Student: Which part of the target's surface does this nanobody cover? The target is a YmaF family protein from Eubacteriales.
Target sequence: MYTKPYDCRKQKHVHEITGSTKIFNECDDCHNHRFCTVSGEAIYTNDKRDHFHEVKFHTDFSDEHFHEFCGKTSGAINVGNGKHVHFLKDFTEEEDGHKHEFQVATVIESPIDFKKH
Starting nanobody sequence: QVQLVESGGGLAQAGGSLRLSCAASGRTSSIILYAWFRQPPGKEREFVAAGDYDMRQTYYADSVKGRFTISRDNAKNTVYLQMNSLKPEDTAVYYCAAYVYYYYDDSDYNVYWGQGTQVTVSS

Predicted complex (target, then binder):
Amino acid sequence: MYTKPYDCRKQKHVHEITGSTKIFNECDDCHNHRFCTVSGEAIYTNDKRDHFHEVKFHTDFSDEHFHEFCGKTSGAINVGNGKHVHFLKDFTEEEDGHKHEFQVATVIESPIDFKKH
Amino acid sequence: QVQLVESGGGLAQAGGSLRLSCAASGRTSSIILYAWFRQPPGKEREFVAAGDYDMRQTYYADSVKGRFTISRDNAKNTVYLQMNSLKPEDTAVYYCAAYVYYYYDDSDYNVYWGQGTQVTVSS
Repeated sequence: MYTKPYDCRKQKHVHEITGSTKIFNECDDCHNHRFCTVSGEAIYTNDKRDHFHEVKFHTDFSDEHFHEFCGKTSGAINVGNGKHVHFLKDFTEEEDGHKHEFQVATVIESPIDFKKH
Repeated sequence: QVQLVESGGGLAQAGGSLRLSCAASGRTSSIILYAWFRQPPGKEREFVAAGDYDMRQTYYADSVKGRFTISRDNAKNTVYLQMNSLKPEDTAVYYCAAYVYYYYDDSDYNVYWGQGTQVTVSS
């Protein structure tokens, strides 16, 4: 059936991302943060054989602060049925004298690619 | 930097169950996703199941949904594939894979493979 073979623009898909930072635990300060965001659209590698997504979020407000993050995912990882996810492992930006490490896999792509019949 | 050893394969009857184990060693803190693949006789390797490190998100091939479950033992660095309601078409060499992503390599990840374990399901 039909696809759109000549669309040289960005892919129209994004990935939802939900996660928690690792616990920061020094003295009487023990906490973590949560985040929920949506990636940017696909950015292809120079050889166009893979892609990644930009990610930007701020965490929930917890322990009287929040953290920000700006970065990008790994390349695509196929997980069956023509679907894929991405990885991200990094640190939040510093706030209140510390950072939080986090690691997350995205949800599969959304929306699912349209195929004409 | 990551080593994977599968075990638990063997002979089962149709309708039976097996549980595969994949023990990870080395730099396991960098693993983000585990997967199981299989290679049936005379066919290409095919995806079976995957789960992120915490097993909060799991994915299954349509042919195994509802019958197979991927899980992880937090204490042992061991990933499992519980295979129930086995069918002769599940006969294959099963491979464990671990996906490793580092902070500063934004376009690539490494995949480490085990040596495989044979599963044979008879009628």

Tutor: It covers a greasy patch on the target's strands, around Ile77, Val79, Val85 and Phe87. Lys89 and the Ser74 loop lie on one side, and the stretch from Ala105 to Ile108 on another. Ile32 and Leu33 in the binder's CDR1 reach Phe87, Gln57 and Tyr59 in CDR2 meet the Ala105 stretch, and CDR3 brings a row of tyrosines. Everything here, structures and outcomes alike, is inferred by computation; none of it has been observed. Residues are numbered sequentially along each chain. The starting nanobody is our first baseline, and only a design predicted to be better replaces it.

Student: Take Val100Thr + Ser107Gly, both in CDR3. Is this design predicted to bind the target less well than the baseline?

Tutor: Yes, weaker binding is predicted. Neither Val100 nor Ser107 holds a steady contact with the target beforehand, and the new pose is too uncertain to show what Thr100 or Gly107 does. The contacts therefore don't explain the predicted drop, and neither mutation can be singled out.

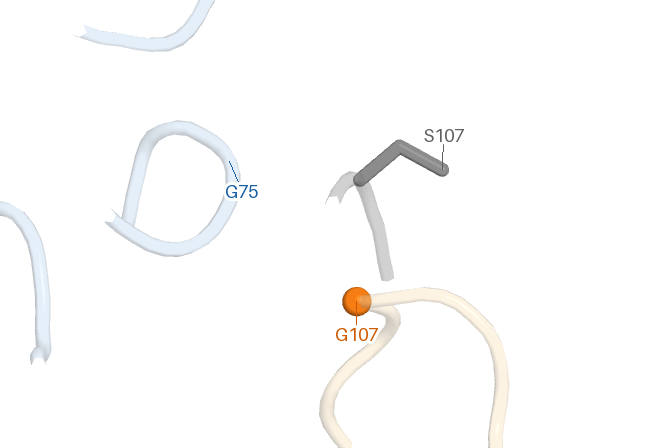
Ser107Gly in close-up, with the old side chain in gray, the new one in orange and the target's Gly75 in blue. The close-ups each come from a single predicted structure, whose polar contacts are dashed; the text follows the consensus of the predictions, so the two can differ.

Student: If Ser30Asp in CDR1 + Gln57Ile in CDR2 were made, would the design be expected to lose grip on the target?

Tutor: No, its grip is predicted to stay about the same. Ser30 only grazes the target's Lys89, whereas Asp30 forms a salt bridge with it. Gln57 packs against Val107 and its side chain hydrogen-bonds to the backbone of Ala105; Ile57 touches both residues only lightly. Perhaps the new charge pairing offsets the lost hydrogen bond.

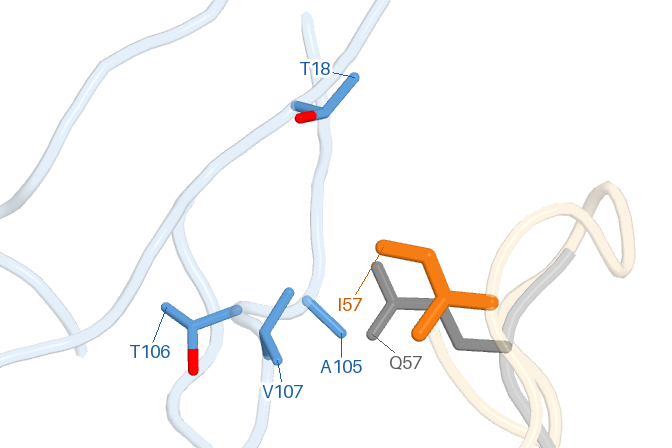
Gln57Ile beside the target's Ala105, Thr106 and Val107.

Student: My supervisor asked me to check Tyr53Pro + Tyr59Leu in CDR2 + Tyr101Lys in CDR3. Is this design predicted to be a better binder than the baseline?

Tutor: No, it's predicted to be a poorer binder. In the baseline, Tyr53 makes slight contact with the target's Gln103. Tyr59 packs against Val79, Val85 and Ile108 and hydrogen-bonds to the backbone of Thr106, while Tyr101 lies against Ser74, Phe87, Leu88 and Lys89. The new pose is unreliable, but one likely cost is a positive Lys101 arriving near the target's positive Lys89.

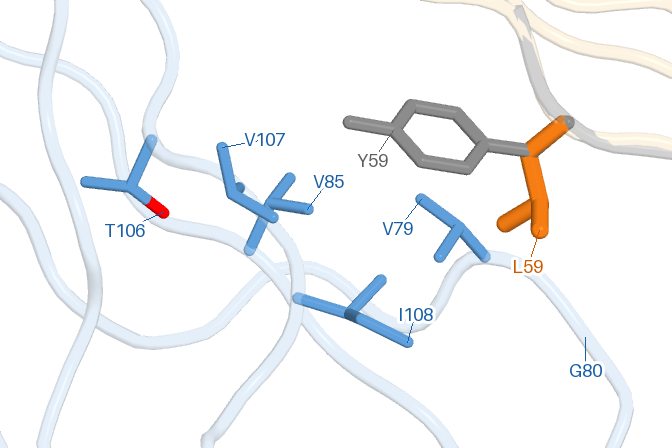
Tyr59Leu, with the variant laid onto the earlier design's pose, near the target's Val79, Val85, Thr106 and Ile108.

Student: Next is Ile32Thr in CDR1 + Tyr103Trp in CDR3. Is weaker binding than the baseline's predicted?

Tutor: Yes, weaker binding is predicted. Ile32 rests on the target's Phe87 and Lys89. Tyr103 packs against Lys89, Asp90 and Phe91 and hydrogen-bonds to Glu101. The model can't place either replacement dependably. Threonine is smaller and more polar than isoleucine, so it may suit oily Phe87 less well, though Trp103 could share the blame.

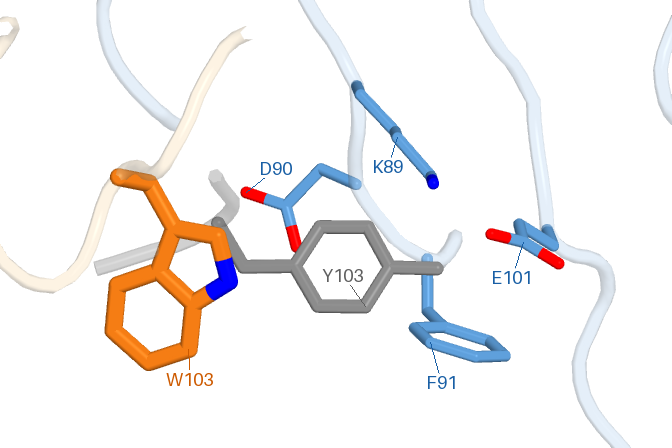
Tyr103Trp near the target's Lys89, Asp90, Phe91 and Glu101.

Student: What about Ser30Asp in CDR1 + Asp52Leu + Tyr53Trp in CDR2? If they were made, would the design be expected to lose grip?

Tutor: No, its grip is predicted to tighten, and by a large margin, so this design becomes the baseline. Asp30 again pairs with the target's Lys89. Asp52 hardly met Ala105, but Leu52 packs against it. Tyr53 only brushed Gln103, while Trp53 covers Phe87, Gln103 and Val104. These gains seem to outweigh the loss of Gln57's contacts and of Tyr59's hydrogen bond. The extra nonpolar surface in CDR2 probably helps, but the three mutations came together, so their shares are unknown.

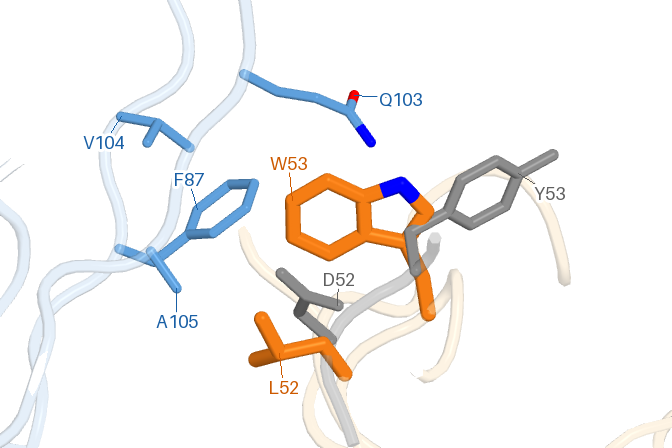
Asp52Leu and Tyr53Trp against the target's Phe87, Gln103, Val104 and Ala105.

Student: My supervisor is also curious about Ile32Arg in CDR1 + Asp108Tyr in CDR3. Is that predicted to be the better binder?

Tutor: No, it's predicted to be a far poorer one. Ile32 packs against the target's Phe87, and Asp108 sits close to Asp50, a residue of like charge. Removing that clash of charges doesn't rescue the design. Arg32 puts a charge where a greasy side chain had been, which is a plausible cause, but the new pose is uncertain and Tyr108 may contribute.

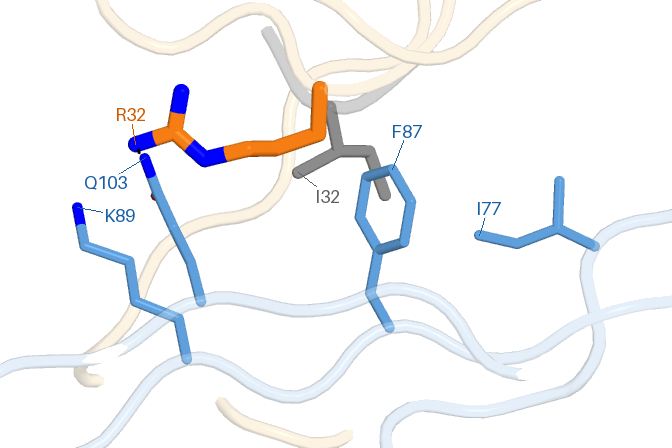
Ile32Arg near the target's Ile77, Phe87, Lys89 and Gln103.

Student: Consider Tyr104His + Ser107Gly in CDR3. Is this design predicted to bind less well than the baseline?

Tutor: No; better binding is predicted, and it becomes the baseline. Neither original residue touches the target steadily, and His104 still doesn't. Gly107 now lightly meets Thr73, Ser74 and Gly75, and nearby Tyr103 packs on Asp90 and hydrogen-bonds to Glu101. Glycine's small size may let the loop settle closer. Yet Gly107 also appeared with Thr100 in a design predicted to be poorer, so it isn't a reliable gain by itself.

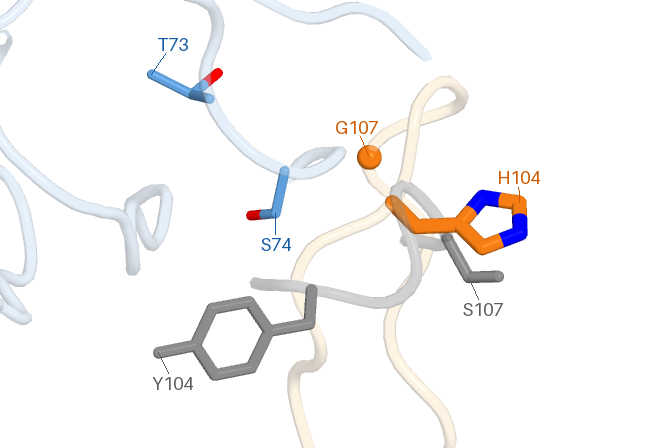
Tyr104His and Ser107Gly, with the old binder laid onto the new pose, near the target's Thr73 and Ser74.

Student: If Tyr99Phe + Tyr103Asp were made in CDR3, would the design be expected to lose grip?

Tutor: Yes, its grip is predicted to loosen greatly. Tyr99 packs against the target's Ile77. Tyr103 lies against Lys89, Asp90, Phe91 and Glu101, with a hydrogen bond to Glu101. No trustworthy pose shows the replacements, but Asp103 would bring a negative charge near two acidic target residues, a likely source of repulsion. Phe99's part remains unclear.

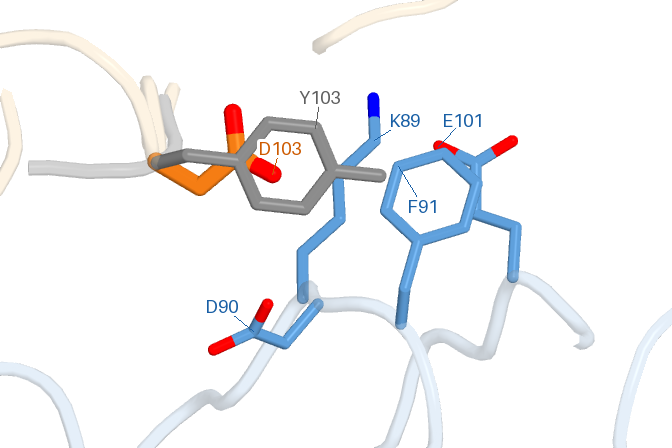
Tyr103Asp near the target's Lys89, Asp90, Phe91 and Glu101.

Student: Another one for my supervisor: Trp53Tyr in CDR2 + Tyr101Phe in CDR3. Is it predicted to beat the baseline?

Tutor: No, it's predicted to be the poorer binder. Trp53 packs against the target's Gln103 and Val104, but Tyr53 just skims Gln103. Phe101 keeps Ser74 and Lys89 and trades Leu88 for Phe87. The smaller ring at position 53 is the more visible loss, though the pair can't be separated.

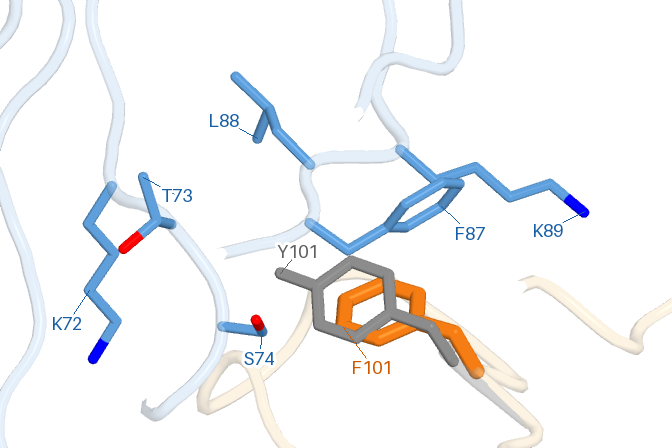
Tyr101Phe near the target's Ser74, Phe87, Leu88 and Lys89.

Student: Is weaker binding predicted for Tyr101Trp + Tyr109Trp, both in CDR3?

Tutor: Yes, much weaker binding is predicted. Trp101 keeps the target's Ser74 and Lys89, gains Thr73 and gives up Leu88. Trp109 keeps Ile77 and adds Ser74 and Phe87, but loses its packing on Ala76 and the hydrogen bond to that residue's backbone. Tyr103 also loses its hydrogen bond to Glu101. Two bulkier side chains may disturb the loop, so more packing isn't automatically better.

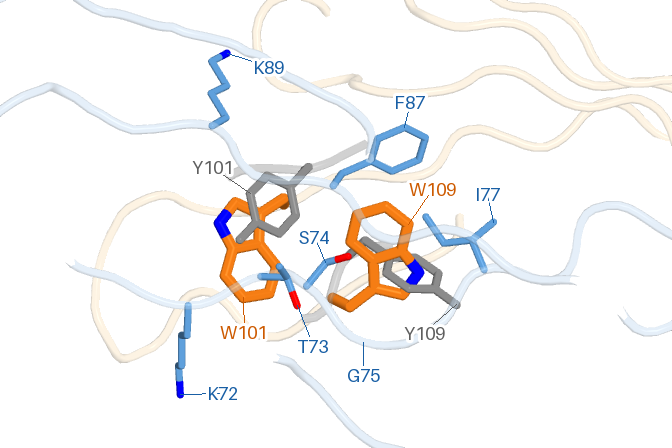
Tyr101Trp and Tyr109Trp near the target's Thr73, Ser74, Ile77, Phe87 and Lys89.

Student: If Tyr34Trp in CDR1 + Asp106Gln in CDR3 were made, would the grip be expected to suffer?

Tutor: No, it is predicted to tighten, and this design becomes the baseline. Position 34 has no steady target contact before or after. Asp106 makes marginal contact with the target's Lys72, and Gln106 makes none. Meanwhile Asp108 gains packing on Ser74 and a hydrogen bond to the backbone of Gly75, while Tyr103 stops packing on Asp90. Any benefit seems indirect, and the contacts don't show how it arises.

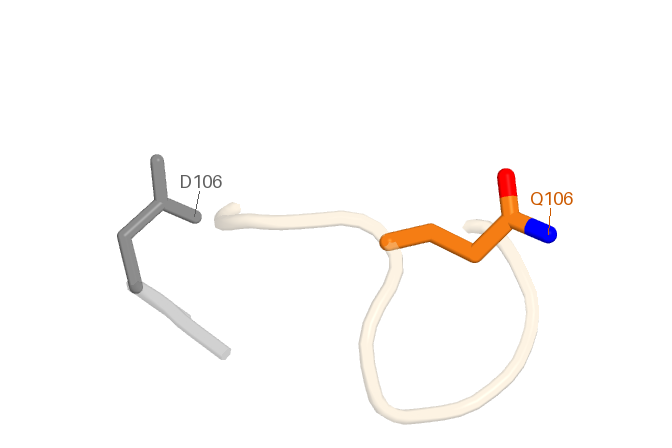
Asp106Gln, with the old binder laid onto the new pose and no target residue close enough to be drawn.

Student: My supervisor wonders about Tyr99Ile + Tyr101Arg + Tyr109Ile in CDR3. Is it predicted to be a better binder?

Tutor: No, it's predicted to be far poorer. Tyr99 packs against the target's Ile77, and Tyr101 against Ser74 and Lys89. Tyr109 covers Ala76 and Ile77 and hydrogen-bonds to the backbone of Ala76. The variant's pose is unclear. Three aromatic rings vanish at once, which may well be the trouble, but no single mutation can be blamed.

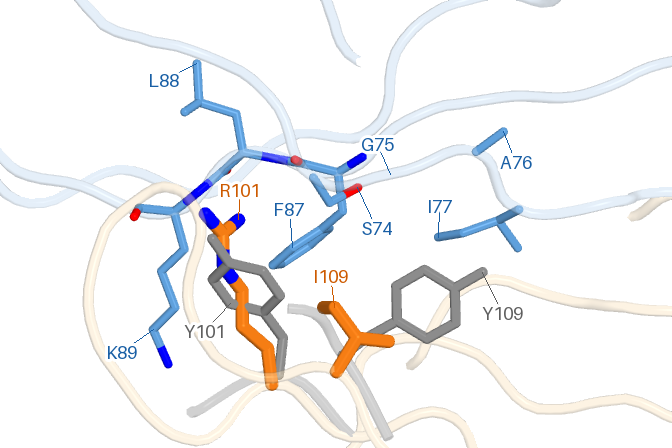
Tyr101Arg and Tyr109Ile, with the variant laid onto the earlier design's pose, near the target's Ser74, Ala76, Ile77 and Lys89.

Student: And Tyr101Ala + Tyr103Met in CDR3? Is weaker binding predicted?

Tutor: No, comparable binding is predicted. Ala101 leaves the target's Ser74 and Lys89 but packs against Phe87. Met103 keeps Lys89 and Phe91 and swaps Glu101 for Asp90. Tyr109 adds packing on Ser74. Nonpolar Ala101 and Met103 still find nonpolar partners, which may explain why the loss of two tyrosines seems to cost so little.

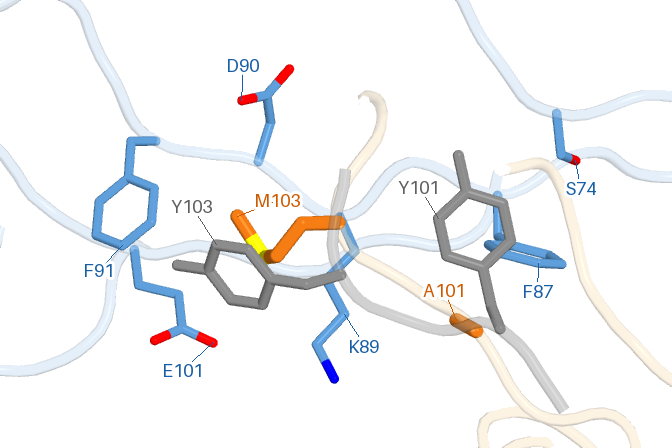
Tyr101Ala and Tyr103Met near the target's Ser74, Phe87, Lys89, Phe91 and Glu101.

Student: If Ile32Leu in CDR1 + Tyr109Gln in CDR3 were made, would the design be expected to lose grip?

Tutor: Yes, its grip is predicted to loosen. Leu32 keeps the target's Phe87 and adds Gln103. Gln109 hydrogen-bonds to the backbone of Gly75 instead of Ala76, but no longer packs on Ala76 or Ile77. Tyr103 shifts too, leaving Phe91 and Glu101 for Asp90. Glutamine has no aromatic ring to cover Ile77, a probable weakness.

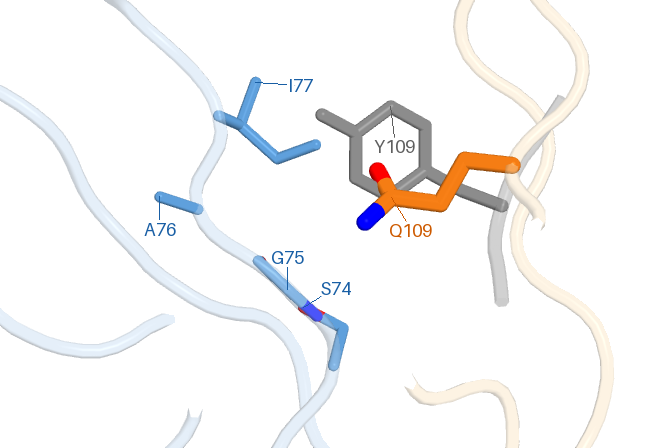
Tyr109Gln near the target's Ser74, Gly75, Ala76 and Ile77.

Student: For my supervisor again: Asp30Ser in CDR1 + Asp108Glu + Tyr109Asp in CDR3. Is it predicted to be better than the baseline?

Tutor: No, it's predicted to be a far poorer binder. All three positions lose their target contacts: Asp30's salt bridge with Lys89, Asp108's hold on Ser74 and Gly75, and Tyr109's on Ala76 and Ile77. Tyr60's backbone hydrogen bond to Asn81 goes as well. Serine has no charge to pair with Lys89, one likely part of a shared loss.

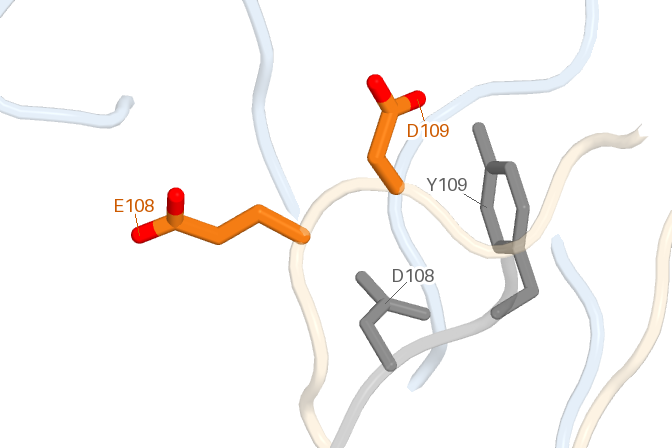
Asp108Glu and Tyr109Asp, with the old binder laid onto the new pose and no target residue close enough to be drawn.

Student: Is weaker binding predicted for Tyr59Arg in CDR2 + Asp108Ser + Tyr109Trp in CDR3?

Tutor: Yes, far weaker binding is predicted. Tyr59 packs against the target's Val79 and Val85. Asp108 lies against Ser74 and hydrogen-bonds to the backbone of Gly75, and Tyr109 holds Ala76 and Ile77. The replacements can't be placed with confidence. A charged Arg59 probably fits poorly beside two valines, but the other mutations may matter as much.

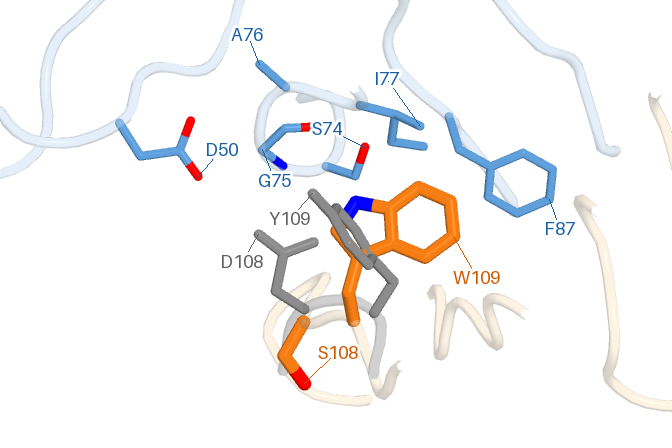
Asp108Ser and Tyr109Trp, with the variant laid onto the earlier design's pose, near the target's Asp50, Ser74, Gly75, Ala76 and Ile77.

Student: If Tyr101Trp + Tyr103Gly were made in CDR3, would the grip be expected to loosen?

Tutor: No, it is predicted to tighten, and this design becomes the baseline. Trp101 keeps the target's Ser74 and Lys89 and adds Phe87. Gly103 gives up Tyr103's packing on Lys89, Phe91 and Glu101. In return, His104 now packs on Lys72 and hydrogen-bonds to its backbone. Tyr109 no longer packs on Ala76. Trp101's large aromatic surface may help here, although it didn't save the design that paired it with Trp109.

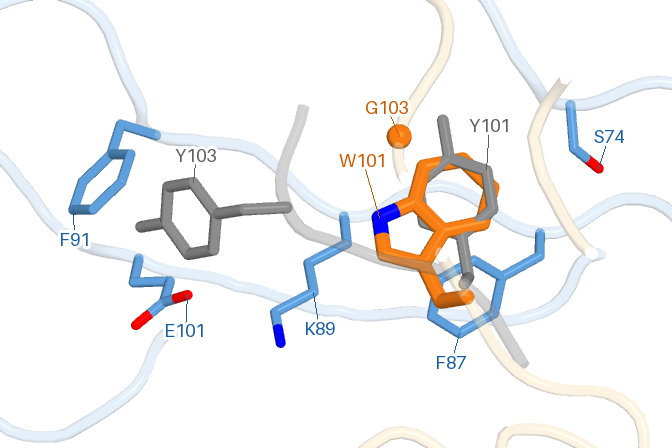
Tyr101Trp and Tyr103Gly near the target's Ser74, Phe87, Lys89, Phe91 and Glu101.

Student: My supervisor asks about Leu52Gly in CDR2 + Tyr99Phe in CDR3. Is this predicted to be the better binder?

Tutor: No, it's predicted to be far poorer. Leu52 packs against the target's Ala105; Gly52 doesn't touch the target. Phe99 keeps Ile77 and even gains Phe87. Trp53 gains a hydrogen bond to the backbone of Gln103 but loses Phe87 and Val104. Glycine has no side chain to fill leucine's place, which likely hurts, though Phe99 isn't cleared.

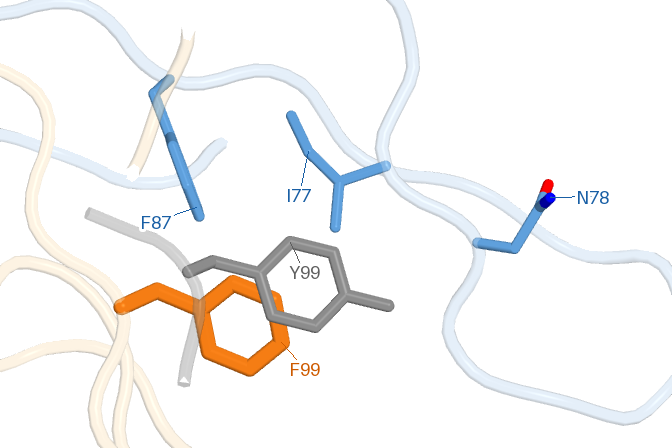
Tyr99Phe near the target's Ile77, Asn78 and Phe87.

Student: What of Trp53Tyr in CDR2 + Asn110Tyr in CDR3? Is weaker binding than the baseline's predicted?

Tutor: Yes, weaker binding is predicted. Tyr53 keeps the target's Phe87 and Gln103 and gains a hydrogen bond to Gln103, but loses Val104. Position 110 has no steady target contact either way. Elsewhere, His104 lets go of Lys72 and Asp108 stops packing on Ser74, while Trp101 adds Thr73 and Leu88. Tyrosine's smaller ring may again cover less than tryptophan's.

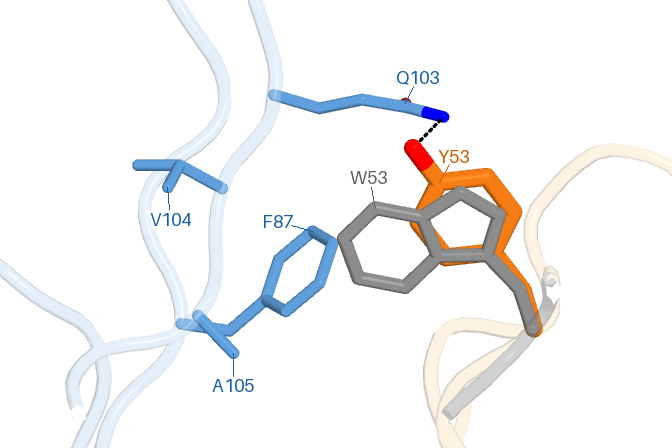
Trp53Tyr near the target's Phe87, Gln103, Val104 and Ala105.

Student: So which design stands as the best?

Tutor: The one that brought in Trp101 and Gly103, on top of the earlier gains. It is predicted to bind far better than the starting nanobody.
Final nanobody sequence: QVQLVESGGGLAQAGGSLRLSCAASGRTSDIILWAWFRQPPGKEREFVAAGLWDMRQTYYADSVKGRFTISRDNAKNTVYLQMNSLKPEDTAVYYCAAYVWYGHDQGDYNVYWGQGTQVTVSS

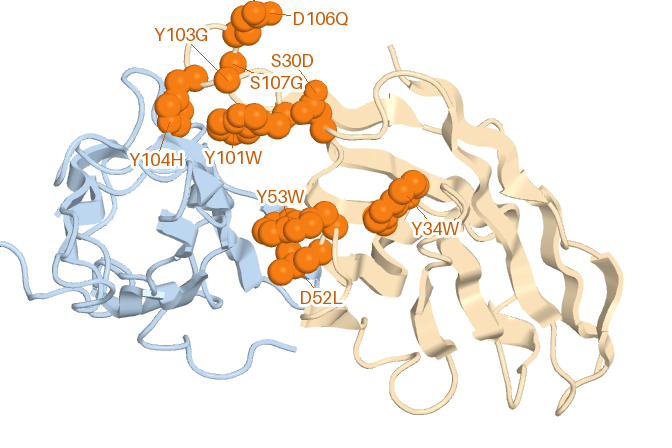
The whole final complex, with the target in pale blue, the binder in pale orange and the side chains that differ from the start as orange spheres.

Student: What, then, does this target want from a binder?

Tutor: The predictions favor a negative charge at position 30 to meet Lys89, and greasy bulk in CDR2: Leu52 on Ala105 and Trp53 across Phe87, Gln103 and Val104. They also favor keeping Ile32 on Phe87 and Tyr59 on Val79 and Val85. In CDR3, Tyr99 and Tyr109 look best left alone, since every design that changes either is predicted to be weaker. Asp108 follows the same pattern, despite the nearby Asp50. Those changes always came with others, so the lessons are tentative.

Some positions look more forgiving. Trp101 appears in the best design, yet Ala101 seems tolerated; Lys or Arg there, near Lys89, appears only in designs predicted to be weaker. Position 103 seems to accept Met or Gly, but Asp beside Asp90 and Glu101 looks unwise. Gln57's contacts seem dispensable. Above all, the predictions favor keeping charge out of the greasy patch, and they give no reason to assume that a larger side chain will help.